Biochemist: The target is UPF0250 protein DEO41_00825 from Betaproteobacteria, or possibly one domain of it: MDSPQTQKTEGIEYPISFPIKVIGHSTPQFEEDVLKILRKHAPDVDDHEVTTSMSNNKTYVSLTCTFCAESLSHLETIYAELKASPSVSIVL

The starting binder is a nanobody: QVQLVEYGGGSVQAGGYLRLSCVASGSIFSLFSMGWYRQAPGKERELVASILITSFTGYADSVKGRFTISRDNAKNTVYLQMNSLKPEDTAVYYCAARDISNPDFGYWGQGTQVTVSS

Structural biologist: All structures and binding effects here are computed rather than measured.

Biochemist: Numbering sequentially along each chain, the first round swaps binder isoleucine 28 to glutamine, in CDR1. Ile28 has no consistent target contact. Does the binder bind more or less avidly?

Structural biologist: Less avidly, the predictions suggest. The variant cannot be placed reliably on the target, and the contacts don't explain why. The starting sequence remains the working design.

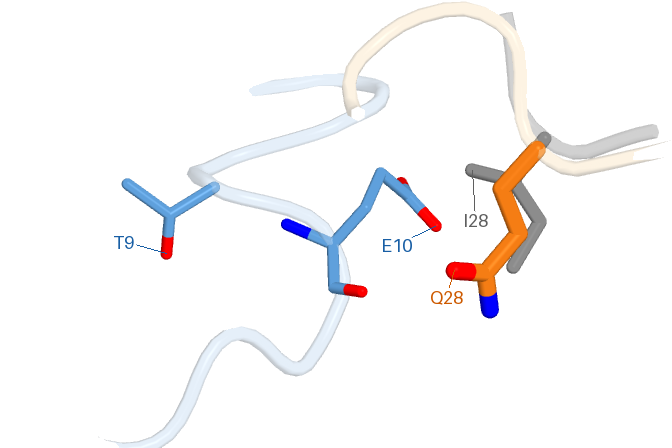
Isoleucine 28 to glutamine near target Thr9 and Glu10, with the old side chain gray, the new one orange and target residues blue. Each close-up shows one of several predicted models, with close polar atoms joined by dashes; the text follows the consensus of the predictions, so the two can differ.

Biochemist: In CDR2, Ile53 rests against target Ile12 and Phe18. What would you expect from isoleucine 53 to arginine?

Structural biologist: Expect weaker binding, so the swap is dropped. No dependable pose emerges. A long, charged side chain probably suits those greasy neighbours poorly.

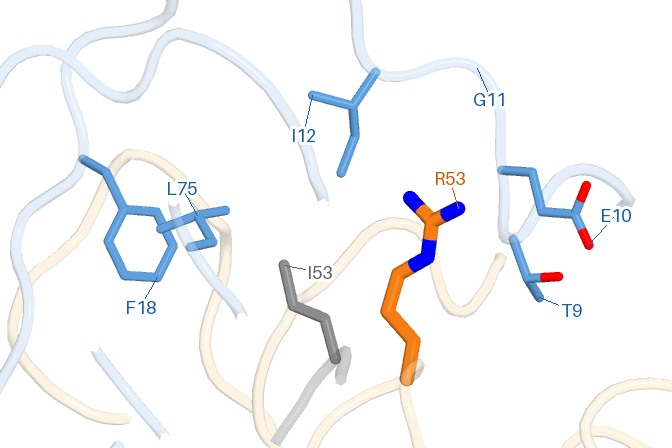
Isoleucine 53 to arginine, with target residues including Ile12, Phe18 and Leu75.

Biochemist: Phe29 in CDR1 makes no lasting contact with the target. Briefly: phenylalanine 29 to serine, and binding?

Structural biologist: Predicted to improve it, and this becomes the working design. Ser29 only grazes target Glu10, Gly11 and Ile12. Elsewhere, binder Leu31 leaves target Gly11 and Ile12, and binder Leu52 leaves target Leu92, while binder Phe32 settles against target Phe18, Leu75 and Tyr79. Removing one ring may let the loop present another to this hydrophobic patch.

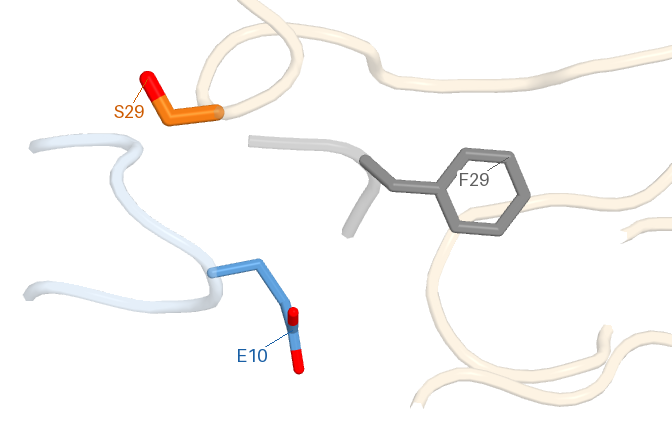
Phenylalanine 29 to serine near target Glu10, with the old binder laid onto the new pose.

Biochemist: In CDR2, Ser50 brushes target Ile90 and Val91, and Thr57 has a backbone hydrogen bond with target Lys83. Do serine 50 to methionine and threonine 57 to glutamine together make the binder stickier?

Structural biologist: No, about equally sticky in the model, and neither is kept. Met50 just reaches target Val91, and Gln57 skims Lys83 without the hydrogen bond. The swaps could each be neutral or could offset one another.

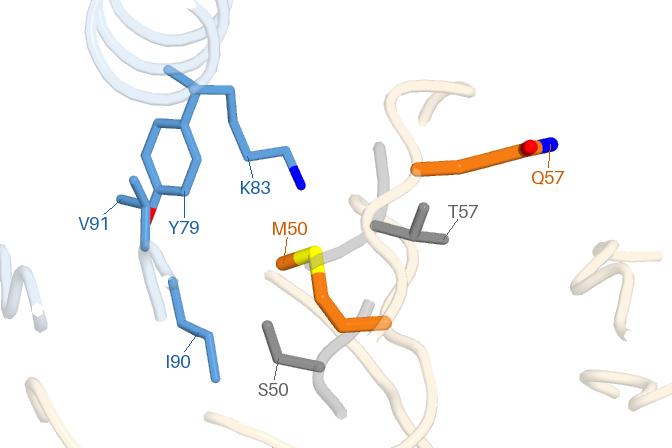
Serine 50 to methionine and threonine 57 to glutamine, with target Tyr79, Lys83, Ile90 and Val91.

Biochemist: Ile100 in CDR3 lies against target Ile12, Ile16 and Phe18. Rate isoleucine 100 to serine: helps, hurts or neutral?

Structural biologist: Neutral, as computed, so Ile100 stays. Serine still meets target Ile12 and Phe18, though not Ile16. Binder Arg98 loses its contact with target Phe18 and its hydrogen bond to Tyr79. Apparently a large hydrophobic side chain is not essential at 100.

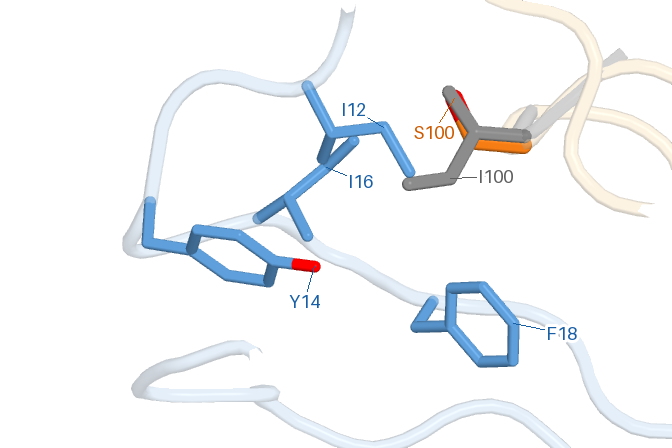
Isoleucine 100 to serine, with target Ile12, Tyr14, Ile16 and Phe18.

Biochemist: Ser33 in CDR1 lightly touches target Leu92, and Phe56 in CDR2 leans on helical target residues Tyr79 and Ala80. After serine 33 to aspartate and phenylalanine 56 to tyrosine, is binding more or less avid?

Structural biologist: Less avid, by prediction, and both are discarded. The pose becomes uncertain. A charge beside leucine or an added hydroxyl against the helix could be costly, but the pair doesn't tell us which.

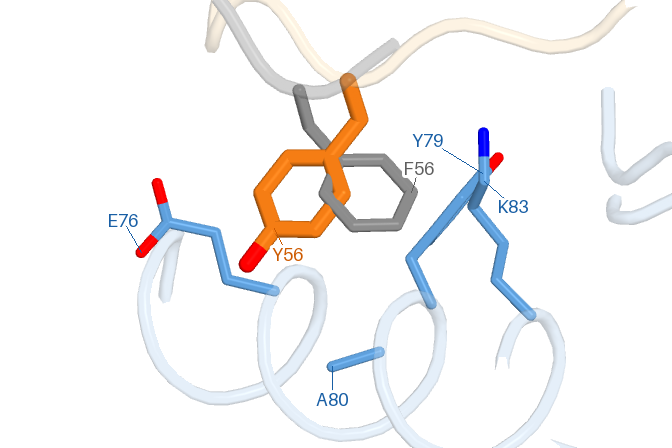
Phenylalanine 56 to tyrosine, with target Glu76, Tyr79, Ala80 and Lys83.

Biochemist: Gly58 in CDR2 makes glancing contact with target Ile90. What would you expect from glycine 58 to asparagine?

Structural biologist: Expect much weaker binding, with no trustworthy pose, so glycine stays. There may be no room for a side chain so near the target's strand, or the backbone may need glycine's flexibility.

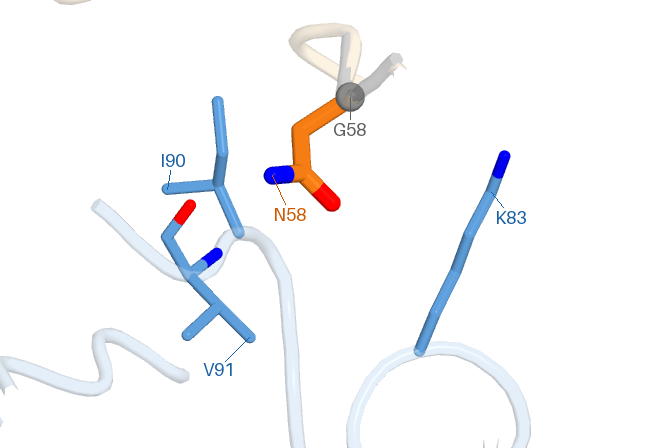
Glycine 58 to asparagine near target Lys83, Ile90 and Val91, with the variant laid onto the earlier design's pose.

Biochemist: Back to Ser50, with its faint contacts to target Ile90 and Val91. How does serine 50 to valine affect binding?

Structural biologist: It improves predicted binding and joins the working design. Val50 nestles against target Leu92, although binder Arg98 loses its contacts with target Phe18 and Tyr79. A compact, branched hydrophobic group plausibly fits this nonpolar stretch better than a hydroxyl. Shape may matter too, since the longer methionine brought no computed gain in its paired round.

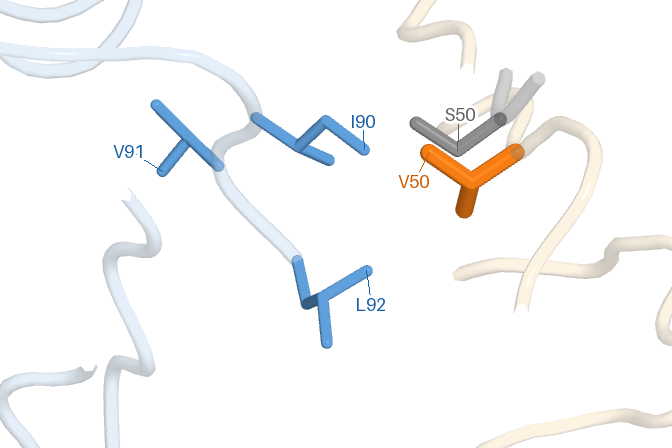
Serine 50 to valine, with target Ile90, Val91 and Leu92.

Biochemist: Ser30 in CDR1 grazes target Ile12, and Ser101 in CDR3 grazes target Pro19. Do serine 30 to histidine and serine 101 to arginine make the binder stickier?

Structural biologist: No, predicted stickiness is about the same, so both serines remain. His30 hydrogen-bonds to the backbone of target Gly11, and Arg101 lies along target Ile16. The new contacts may only repay the cost of shedding water and immobilising larger side chains.

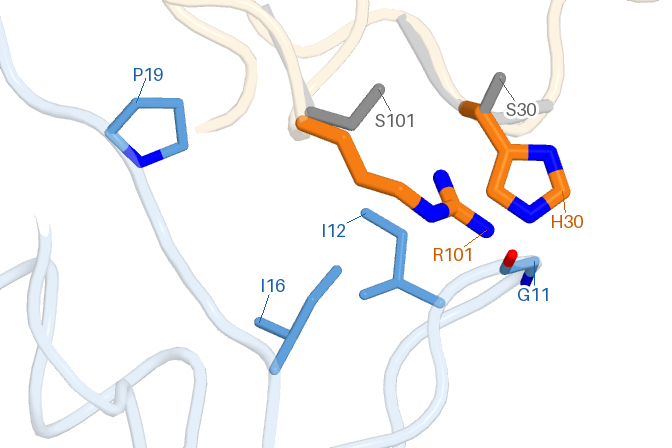
Serine 30 to histidine and serine 101 to arginine, with target Gly11, Ile12, Ile16 and Pro19.

Biochemist: Leu52 in CDR2 sits against target Tyr79. Does leucine 52 to isoleucine help, hurt or do neither?

Structural biologist: It helps, according to the model, and is carried forward. Ile52 touches the same tyrosine, so the contacts alone don't explain the gain. Branching nearer the backbone might steady the loop or fit the ring more snugly.

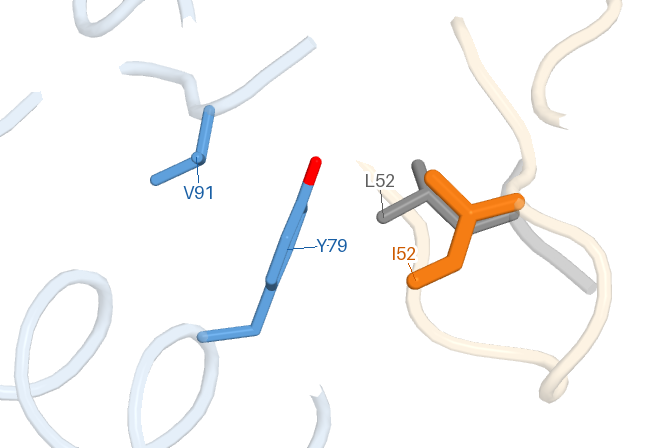
Leucine 52 to isoleucine, with target Tyr79 and Val91.

Biochemist: Phe56 now covers target Glu76, Tyr79 and Ala80, while Pro103 in CDR3 meets target Pro19 and Thr64. After phenylalanine 56 to leucine and proline 103 to tyrosine, does it bind more or less avidly?

Structural biologist: More avidly in the predictions, and both enter the working design. Leu56 keeps the same helix contacts, and Tyr103 adds target Ile20 to proline's partners. Binder Arg98 regains its hydrogen bond to target Tyr79, and binder Asp104 presses against target Lys21, though binder Val50 leaves target Leu92. A broad ring may cover the target's strands better, but neither swap can take the credit alone.

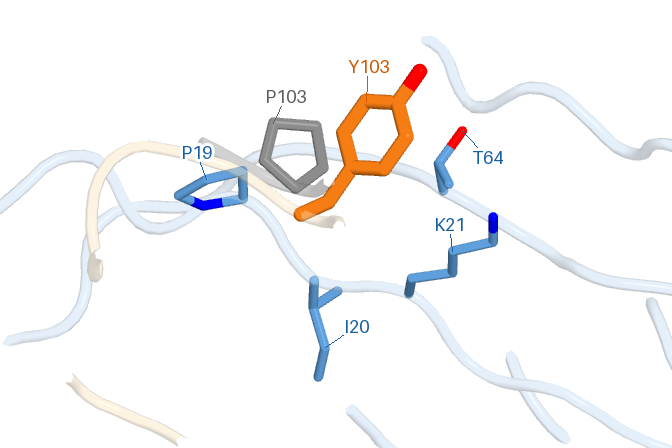
Proline 103 to tyrosine, with target Pro19, Ile20, Lys21 and Thr64.

Biochemist: Tyr103 spans target Pro19, Ile20 and Thr64, and its neighbour Asp104 forms a salt bridge with target Lys21. What would you expect from tyrosine 103 to proline with aspartate 104 to serine?

Structural biologist: Expect far weaker binding, so neither is adopted. Pro103 retains only target Thr64, and Ser104 finds no stable partner. Binder Val50 regains target Leu92, but binder Leu56 loses target Ala80, and the Arg98 bond to target Tyr79 goes. Removing ring coverage and charge pairing together probably loosens CDR3, though their shares can't be separated.

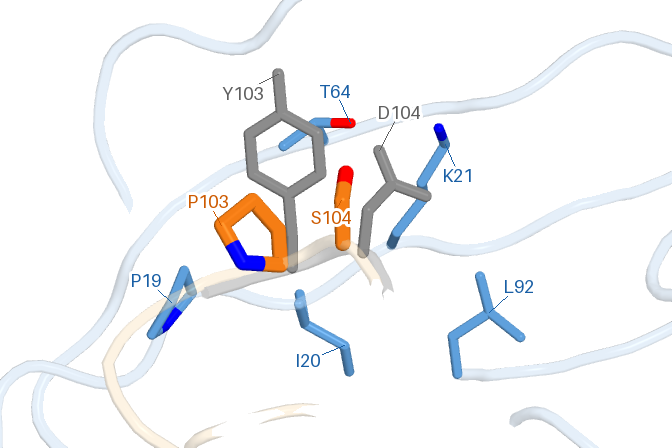
Tyrosine 103 to proline and aspartate 104 to serine, with target residues including Pro19, Ile20, Lys21 and Thr64.

Biochemist: Thr54 in CDR2 rests on target Leu72 and Glu76. Briefly: threonine 54 to asparagine?

Structural biologist: It impairs modelled binding, and threonine stays. Asn54 hydrogen-bonds to target Glu76 but gives up Leu72. Binder Leu56 loses target Ala80, while binder Asp61 and Arg98 lose hydrogen bonds to target His25 and Tyr79, respectively. Threonine's methyl-bearing branch may be worth more here than the new polar contact.

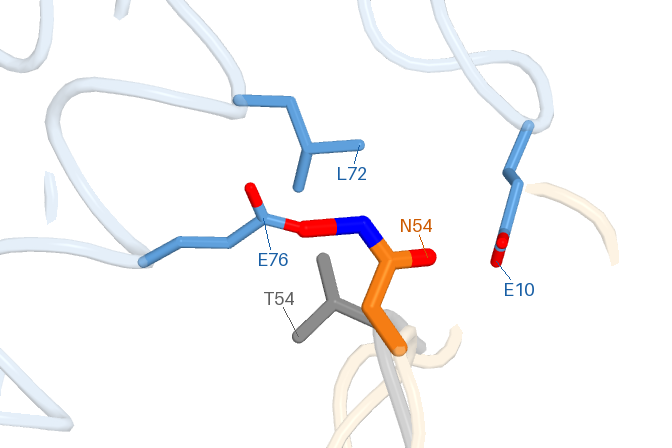
Threonine 54 to asparagine, with target Glu10, Leu72 and Glu76.

Biochemist: Ile100 still contacts target Ile12, Ile16 and Phe18. Does isoleucine 100 to leucine make the binder stickier?

Structural biologist: No, it is predicted to be less sticky and is set aside. Leu100 keeps those partners and adds target Pro19, yet binder Leu56 loses target Ala80, and Arg98 its bond to target Tyr79. Since serine was tolerated in an earlier design, I suspect that leucine's differently placed bulk nudges the binder out of position.

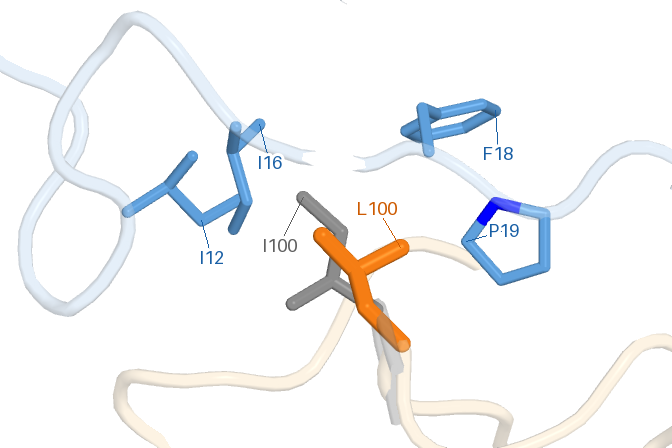
Isoleucine 100 to leucine, with target Ile12, Ile16, Phe18 and Pro19.

Biochemist: Thr54 contacts target Leu72 and Glu76, and Phe105 in CDR3 lies against target Leu92. How do you rate threonine 54 to asparagine combined with phenylalanine 105 to arginine?

Structural biologist: It hurts badly in the predictions, so the working design stands. The pose shifts, and neither new residue holds a steady contact. Binder Phe32 trades target Leu75 and Tyr79 for Pro19, binder Leu56 loses target Ala80, and binder Val50 and Ile52 reach target Leu92. Asn54 alone did less harm, which suggests that replacing the ring at 105 with a charge adds to the damage.

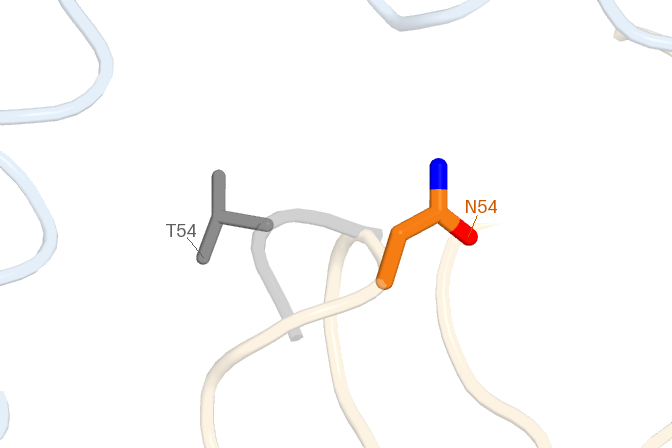
Threonine 54 to asparagine, with the old binder laid onto the new pose and no target residue close enough to be drawn.

Biochemist: Ile53 now sits against target Leu72. After isoleucine 53 to methionine, is binding more or less avid?

Structural biologist: Far less avid, as modelled, and isoleucine stays. Met53 extends across target Leu72, Glu76 and Tyr79, but binder Thr54 loses Leu72 and Glu76, and binder Leu56 loses target Ala80. The longer chain seems to displace its neighbours from the helix. With arginine also unfavorable, this position probably needs something compact.

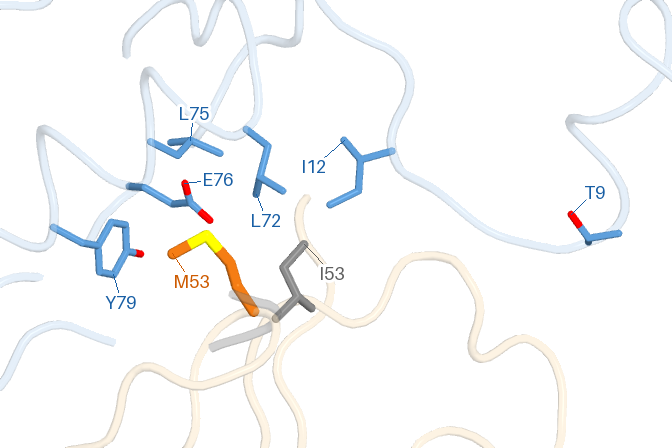
Isoleucine 53 to methionine, with target residues including Leu72, Leu75, Glu76 and Tyr79.

Biochemist: Which design is best overall?

Structural biologist: The one combining phenylalanine 29 to serine, serine 50 to valine, leucine 52 to isoleucine, phenylalanine 56 to leucine and proline 103 to tyrosine. It is predicted to bind far better than the start, with a confidently modelled interface.

Its sequence is: QVQLVEYGGGSVQAGGYLRLSCVASGSISSLFSMGWYRQAPGKERELVAVIIITSLTGYADSVKGRFTISRDNAKNTVYLQMNSLKPEDTAVYYCAARDISNYDFGYWGQGTQVTVSS

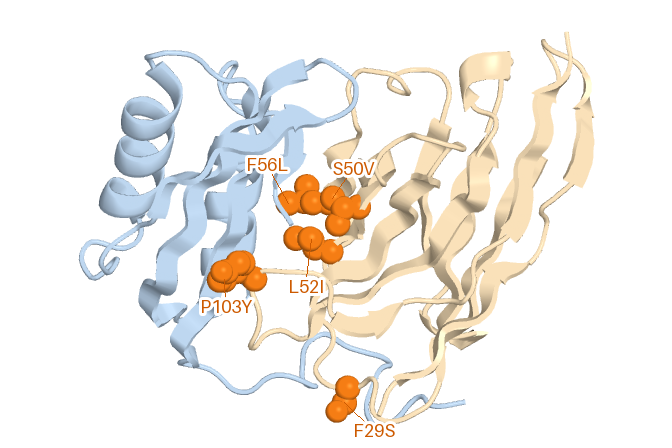
The whole final complex, with the target pale blue, the binder pale orange and side chains that differ from the start as orange spheres.

Biochemist: So what does this target want from a binder?

Structural biologist: The predictions favor well-fitted, largely hydrophobic coverage of the target's helix from Leu72 to Ala80. The binder supplies an aromatic ring at 32, with small Ser29 nearby, and compact, branched side chains in Ile52, Ile53, Thr54 and Leu56. Along target Ile90 and Leu92, the favored binder residues are nonpolar Val50 and Phe105, with glycine kept at 58.

On the target's strands, the predictions favor binder Tyr103 over Pro19, Ile20 and Thr64, and acidic Asp104 opposite Lys21, though the evidence for each comes from paired swaps. Binder Arg98 adds hydrogen bonds to target Tyr79 and the Pro19 backbone, while Ile100 covers target Ile12, Ile16 and Phe18.

They argue against long side chains at binder position 53, asparagine at 54 or 58, glutamine at 28, leucine at 100 and probably a charge at 105. Extra contacts seem to be of little use when they cost neighbouring residues their fit.